The target is the sulfur carrier subunit of molybdopterin synthase from Diptera, a small protein of molybdenum cofactor biosynthesis. Its site is a largely hydrophobic strand surface, bordered by an acidic loop, a helix bearing an arginine, and the C-terminal tail.

Target sequence: MNQSRSSVVRVNLLFFAKSRELVGTSTCPNFVLATSGGSLSGSGILDSICEQFPALMVLRNNVIIAHNEEYCEDLDALVDLEDGDEIAVIPPIAGG

Starting sequence of the 84-residue minibinder: SKLEEAISLAKQILEGGPNQEEKALRIISLADQIVYSYDSEDAIDLIIVSLYRAQKGVKDPSEAKELIRRGEARRKIVRDAANQ

This is the structural model for those sequences.
């Protein structure tokens, strides 16, 4: 149970290639994330994004996220978020 | 093409194996040569995605991050031109 549900951070989402195609835009500014004390796991971030953009569910298990150009290797690890941060949704690399 | 080579190298980095740093440095070199060569968001997106994969292979990701920022700026210009 999370006592800090009023804790929100506004981030700018960036979508590339297949992610951009599925979402229909290359950016989503001021996307609201409900955090636990300013942090959220990579998977929690991705869940929130897929809730708003259900078309991304087809890539959910293959997409990777980056926080301010920092590649998030472990989606279970917490990401410390601040207003204005960028979250990039990086799709799998399709064969050529 | 240099773009196809960068994509292929990025896939090899994701798969693991030897020569990770050499492959990542090659992606960075290729991206530096081609980031301004395309007027397509699709092509620019693939350059950026390849650079994110190159970060896994290098000890100092500074150049990859700079090229990502250049690619994003280039992408914005291309997008804004298409919307005029």
């Amino acid at each position: 149970m999370n006592q800090s549900r009023s804790s929100v951070v506004r981030v700018n989402l960036l979508f590339f290639a297949k992610s951009r195609e599925l979402v229909g835009t290359s950016t989503c500014p001021n996307f609201v994330l409900a955090t636990s004390g300013g942090s959220l796991s990579g998977s929690g971030i991705l869940d929130s994004i897929c809730e708003q953009f259900p078309a991304l569910m087809v890539l959910r298990n293959n997409v990777i996220i980056a926080h301010n150009e920092e590649y998030c290797e472990d989606l279970d690890a917490l990401v410390d978020l601040e207003d204005g941060d960028e979250i990039a949704v990086i799709p799998p690399i399709a064969g050529g | 093409s240099k773009l196809e080579e960068a994509i292929s190298l990025a896939k090899q980095i994701l798969e693991g194996g030897p020569n990770q740093e050499e492959k990542a440095l090659r992606i960075i070199s290729l991206a530096d040569q081609i980031v301004y060569s395309y007027d397509s968001e699709d092509a620019i997106d693939l350059i950026i995605v390849s650079l994110y994969r190159a970060q896994k292979g290098v000890k100092d990701p500074s150049e990859a991050k700079e090229l990502i920022r250049r690619g994003e700026a280039r992408r914005k210009i291309v997008r804004d031109a298409a919307n005029q």

All structures and binding effects described here are computational predictions, not measurements. Each mutant is made from and compared with the reference, meaning the best design so far, which is initially the starting sequence. All mutations are in the binder.

## Mutant 1: positions 52 and 72

Grafting Y to M at position 52 and E to R at position 72 onto the reference greatly loosens its predicted grip on the target. In helix 3, binder Y52 lies against target A66, E69 and I90, whereas methionine meets F16 and I90 and makes a backbone hydrogen bond to Y71. In helix 4, binder R72 gains a salt bridge to target E86, while binder R69 loses its packing against target E69. The two mutations' effects cannot be separated, and neither is kept.

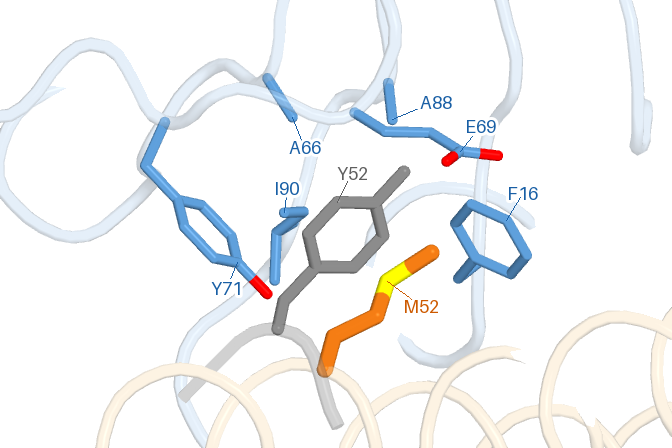
Y to M at position 52, with the old side chain gray, the new one orange, and target residues including F16, A66, E69 and I90 blue. Each close-up shows one of several predicted models, with close polar atoms joined by dashes; the description keeps to bonds found in a majority of the models.

## Mutant 2: position 10

With A to R at position 10, the modelled grip loosens sharply. The helix 1 alanine only grazes target I93, and the mutant cannot be placed reliably on the target. There may be too little room for a long, charged side chain, and alanine stays.

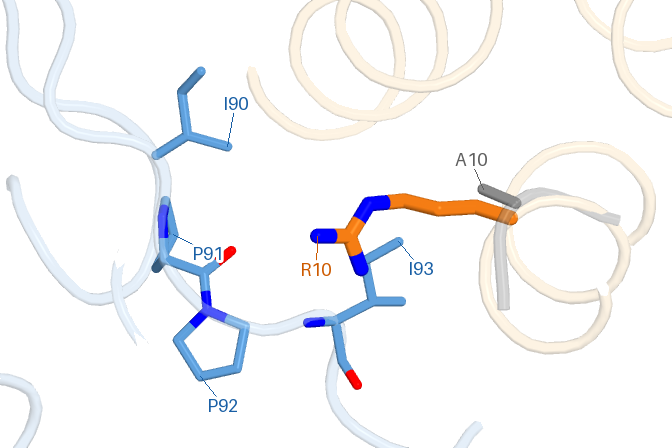
A to R at position 10, overlaid on the reference pose beside target I90, P91, P92 and I93.

## Mutant 3: position 72

E to Q at position 72 leaves predicted binding essentially where it is. The helix 4 glutamate sits near the like charges of target E69 and E86; glutamine removes that charge and rests against target F16. The apparent repulsion therefore seems to cost little, and the reference is unchanged.

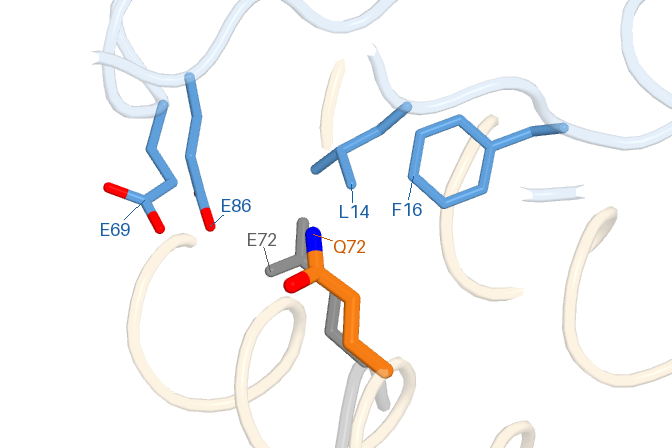
E to Q at position 72, with target L14, F16, E69 and E86.

## Mutant 4: position 45

Introducing D to A at position 45 severely weakens the computed grip. This helix 3 aspartate contacts target F16 and A17, hydrogen bonds to the A17 backbone and forms a salt bridge with R20. Alanine's side chain can make neither polar interaction, which probably explains why no dependable binding mode emerges. Aspartate is retained.

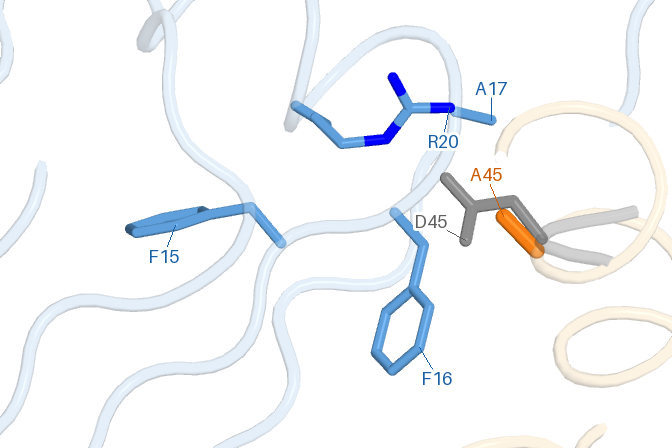
D to A at position 45, overlaid on the reference pose beside target F16, A17 and R20.

## Mutant 5: position 75

The predicted grip of the mutant with R to M at position 75 is far looser. From helix 4, arginine hydrogen bonds to the backbones of target F15 and S26 and leans on F16, despite the nearby positive charge of target R20. The mutant's placement is uncertain, plausibly because the methionine side chain cannot donate those bonds. It is set aside.

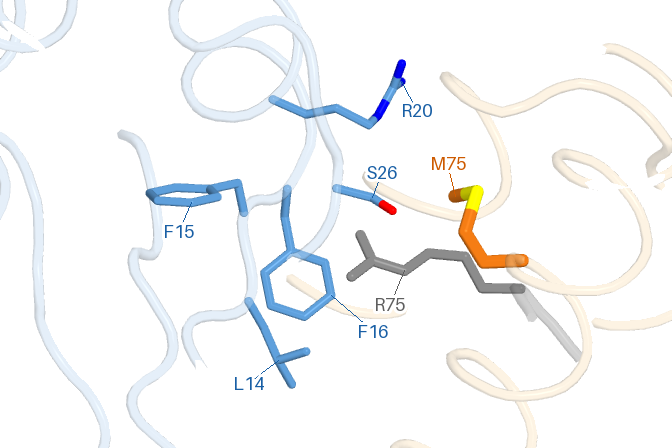
R to M at position 75, with target F15, F16, R20 and S26.

## Mutant 6: position 53

R to Y at position 53 pushes predicted binding upward. Tyrosine in helix 3 preserves the arginine's contacts with target I64 and I93 and its hydrogen bond to the P91 backbone, and adds contact with I90. Binder Q55 also gains a hydrogen bond to the backbone of target Y71. An aromatic ring likely suits these isoleucines better than a charged group does. This mutant becomes the reference.

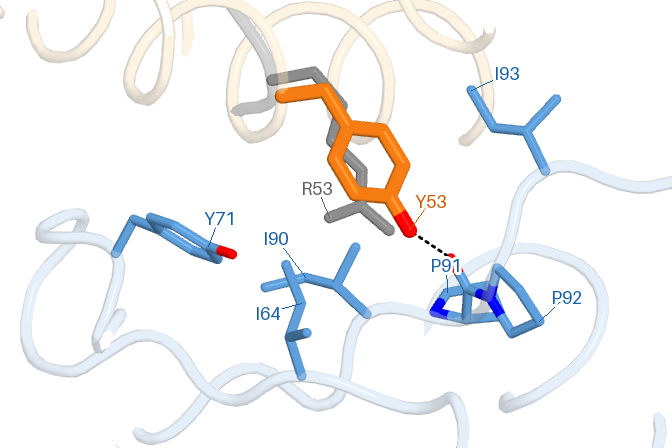
R to Y at position 53, with target I64, I90, P91 and I93.

## Mutant 7: positions 45 and 65

Adding D to G at position 45 and K to E at position 65 greatly loosens the modelled grip. No trustworthy complex results. Glycine removes the side chain that engages target A17 and R20 and may destabilize helix 3, while glutamate puts a negative charge where the helix 4 lysine touches target E69. Mutant 4 suggests that losing the aspartate could suffice, so the effect at position 65 is unresolved. Both are dropped.

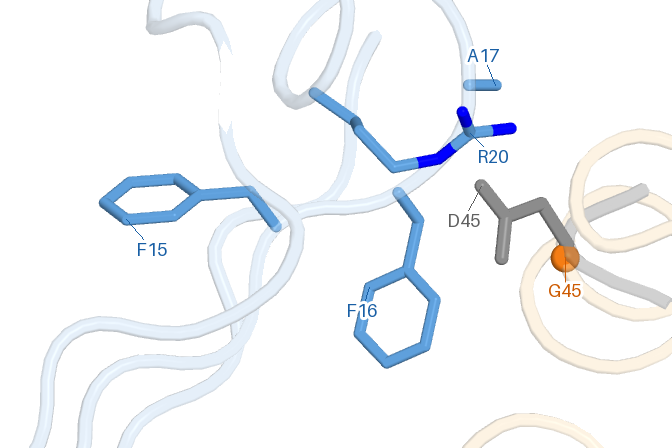
D to G at position 45, overlaid on the reference pose beside target F16, A17 and R20.

## Mutant 8: positions 53 and 79

With Y to V at position 53 and R to L at position 79, the expected grip is much weaker. Valine only brushes target I93, giving up the tyrosine's contacts with I64 and I90 and its bond to P91. Position 79, in helix 4, is at the fringe near target S26 with either residue. The contacts point toward position 53, although the pairing prevents a firm assignment. The reference stands.

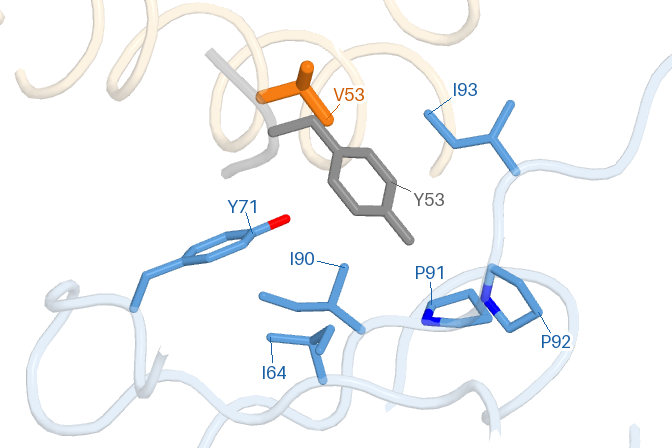
Y to V at position 53, with target I64, I90, P91 and I93.

## Mutant 9: position 75

R to Y at position 75 drives computed binding steeply downward. Tyrosine hydrogen bonds to target R20 and touches S26, but these contacts apparently cannot replace the arginine's backbone bonds and its packing against target F16. Arginine stays.

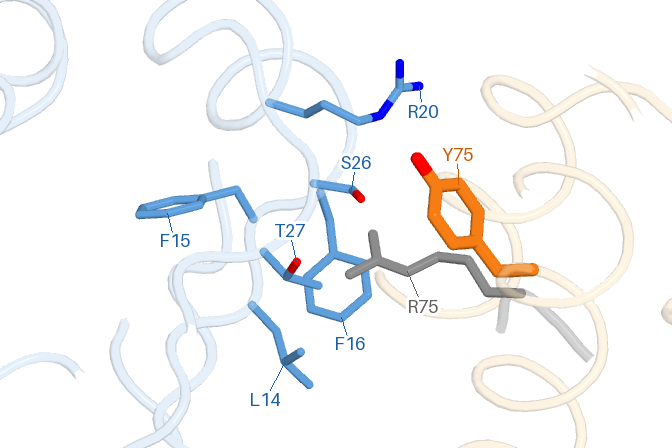
R to Y at position 75, with target F15, F16, R20 and S26.

## Mutant 10: position 49

Grafting V to W at position 49 onto the reference greatly weakens its predicted grip. The helix 3 valine nestles among target I90, P91 and I93. Tryptophan keeps the last two and bonds to the P91 backbone but loses I90, while binder E72 gains contact with target L14. The large ring may disturb the seating of the helix, and it is not kept.

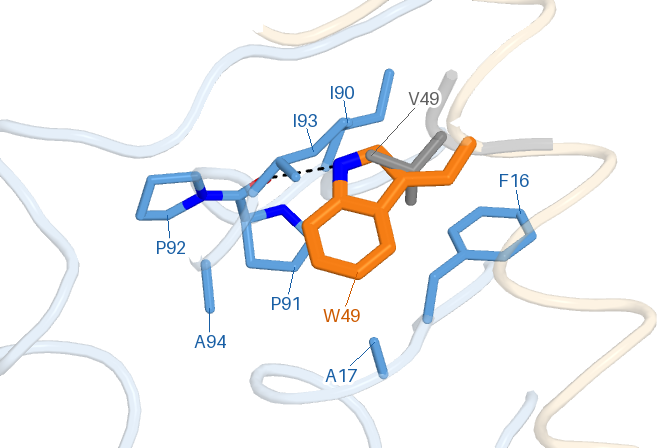
V to W at position 49, with target I90, P91 and I93.

## Mutant 11: position 75

The modelled grip loosens with R to T at position 75. Threonine makes no lasting contact with the target, presumably being too short to reach the F15 and S26 backbones as arginine does. The reference is unchanged.

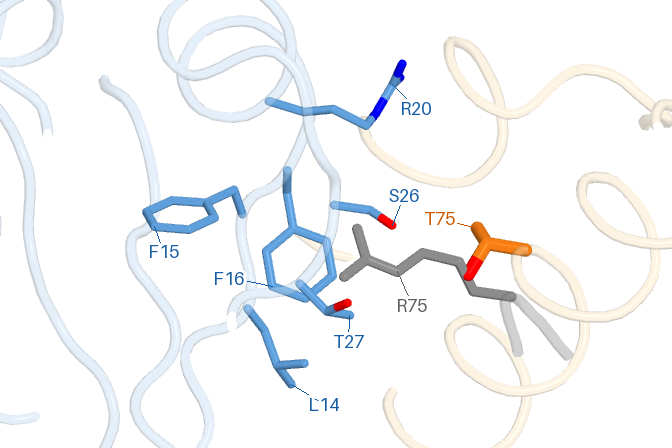
R to T at position 75, with target F15, F16 and S26.

## Mutant 12: position 75

R to V at position 75 moves predicted binding downward. Valine sustains none of the arginine's contacts, and a new salt bridge between binder E41 and target R20 does not appear to compensate. Arginine is retained; its hydrogen bonding to the target backbone is probably what all four replacements lack.

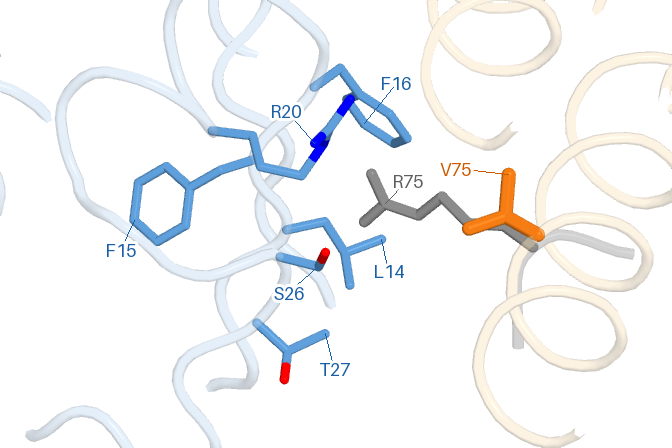
R to V at position 75, with target F15, F16, R20 and S26.

## Mutant 13: positions 56 and 69

Introducing K to I at position 56 and R to L at position 69 improves the computed grip. Isoleucine in helix 3 keeps the contact with target Y71, and leucine in helix 4 keeps that with target E69, although salt bridges to target E73 and E69 disappear. Nonpolar packing may be worth more here than those ion pairs, but neither mutation can be credited alone. Both enter the reference.

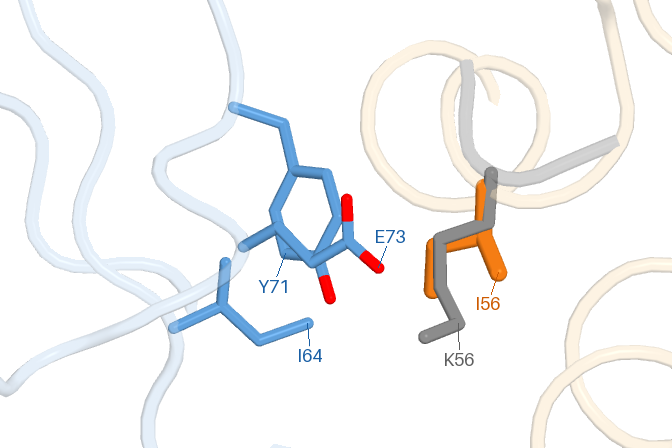
K to I at position 56, with target I64, Y71 and E73.

## Mutant 14: position 14

With L to Q at position 14, the predicted grip tightens. The helix 1 leucine has no persistent partner on the target, whereas glutamine lies against target P92 and I93 and hydrogen bonds to the I93 backbone. The gain likely comes from pairing an amide with an available backbone group in the tail. The mutation is carried forward.

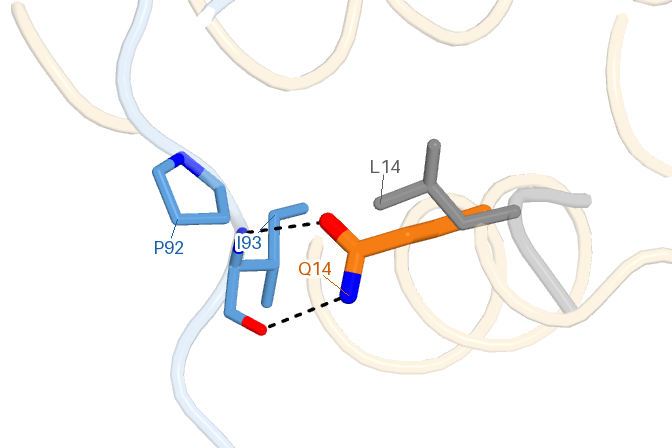
L to Q at position 14, with target P92 and I93.

## Mutant 15: position 52

Y to L at position 52 sends expected binding sharply downward. Tyrosine spans target A66, E69, A88 and I90, and with leucine no well-defined complex is obtained. Consistent with mutant 1, this surface seems to need a broad ring more than hydrophobicity alone. Tyrosine stays.

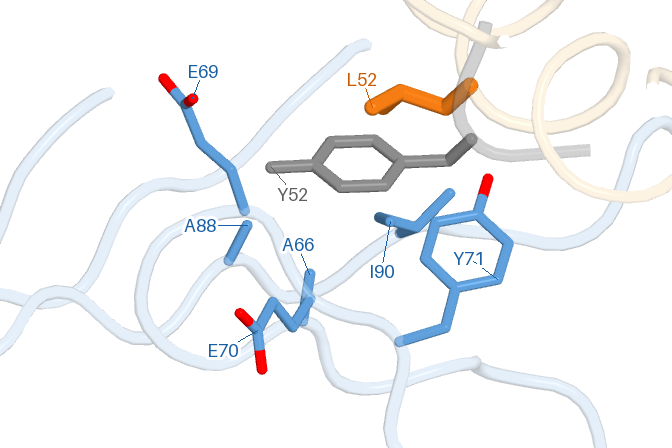
Y to L at position 52, with target A66, E69, A88 and I90.

## Mutant 16: position 48

Adding I to H at position 48 greatly loosens the modelled grip. Both side chains touch target F16 from helix 3, but other contacts shift: binder Y52 reaches target F16, binder E41 trades packing for a salt bridge with target R20, and binder E72 is no longer near target E69 and E86. These shifts do not clearly explain the loss, though a polar ring may suit F16 poorly. Histidine is not kept.

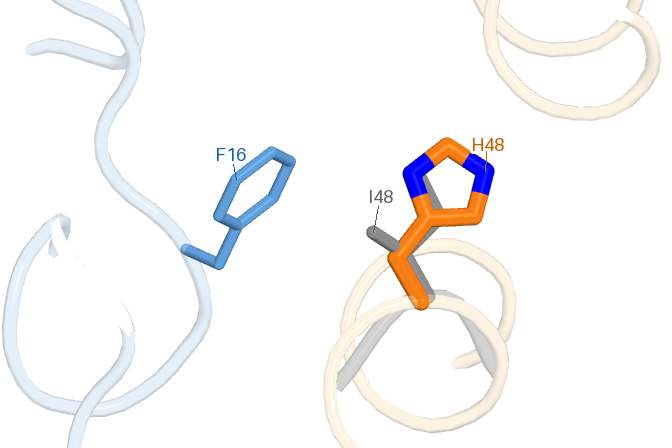
I to H at position 48, with target F16.

## Mutant 17: position 48

I to V at position 48 produces no clear shift in predicted binding. Valine preserves the contact with target F16, and binder K11 gains one with target G95. A smaller aliphatic side chain appears sufficient, but the reference keeps isoleucine.

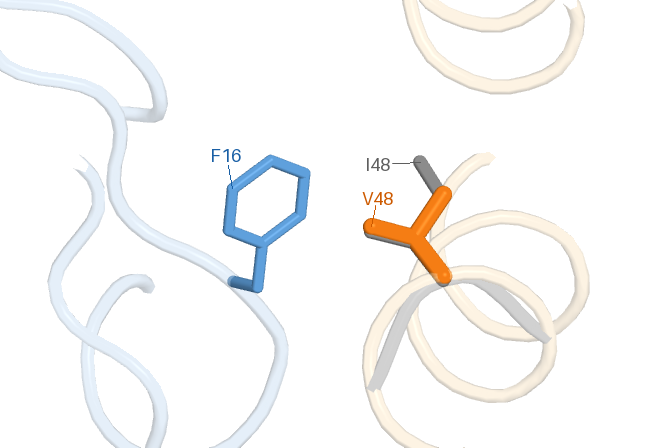
I to V at position 48, with target F16.

## Final design and target preferences

The best design is mutant 14, which is predicted to bind far better than the start and has a confidently modelled interface. It carries L to Q at position 14, R to Y at position 53, K to I at position 56 and R to L at position 69.

Final sequence: SKLEEAISLAKQIQEGGPNQEEKALRIISLADQIVYSYDSEDAIDLIIVSLYYAQIGVKDPSEAKELILRGEARRKIVRDAANQ

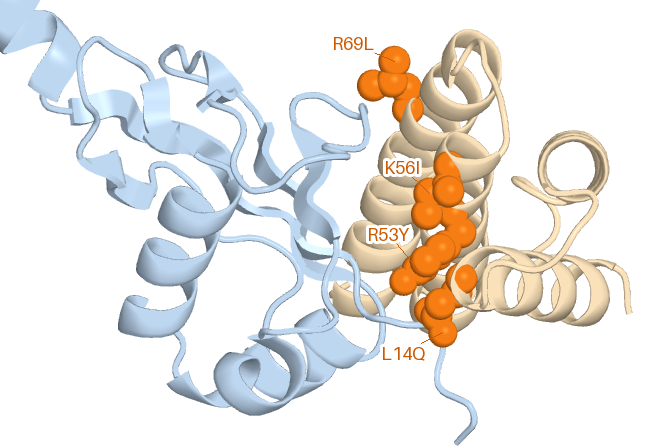
The whole final complex, with the target pale blue, the binder pale orange, and side chains that differ from the start as orange spheres.

The predictions favor a binder whose helix 3 covers the target's hydrophobic surface with side chains of matched size. That means isoleucine or valine at position 48 against target F16, a compact valine at 49 against target I90 and P91, and tyrosines at 52 and 53, the latter also bonding to the target's P91 backbone. They favor two polar anchors as well: binder D45 for target A17 and R20, and binder R75 for the backbones of target F15 and S26. Around this core, they prefer a small residue at 10 and glutamine at 14 beside the target's tail, and isoleucine at 56 with leucine at 69, assessed only as a pair. Position 72 accepts glutamate or glutamine.

The predictions disfavor replacing either anchor, exchanging the tyrosines for nonaromatic side chains, adding bulk at 10 or 49, and placing histidine at 48. An extra salt bridge or hydrogen bond is a poor guide on its own, since several mutants gain one and still lose predicted affinity.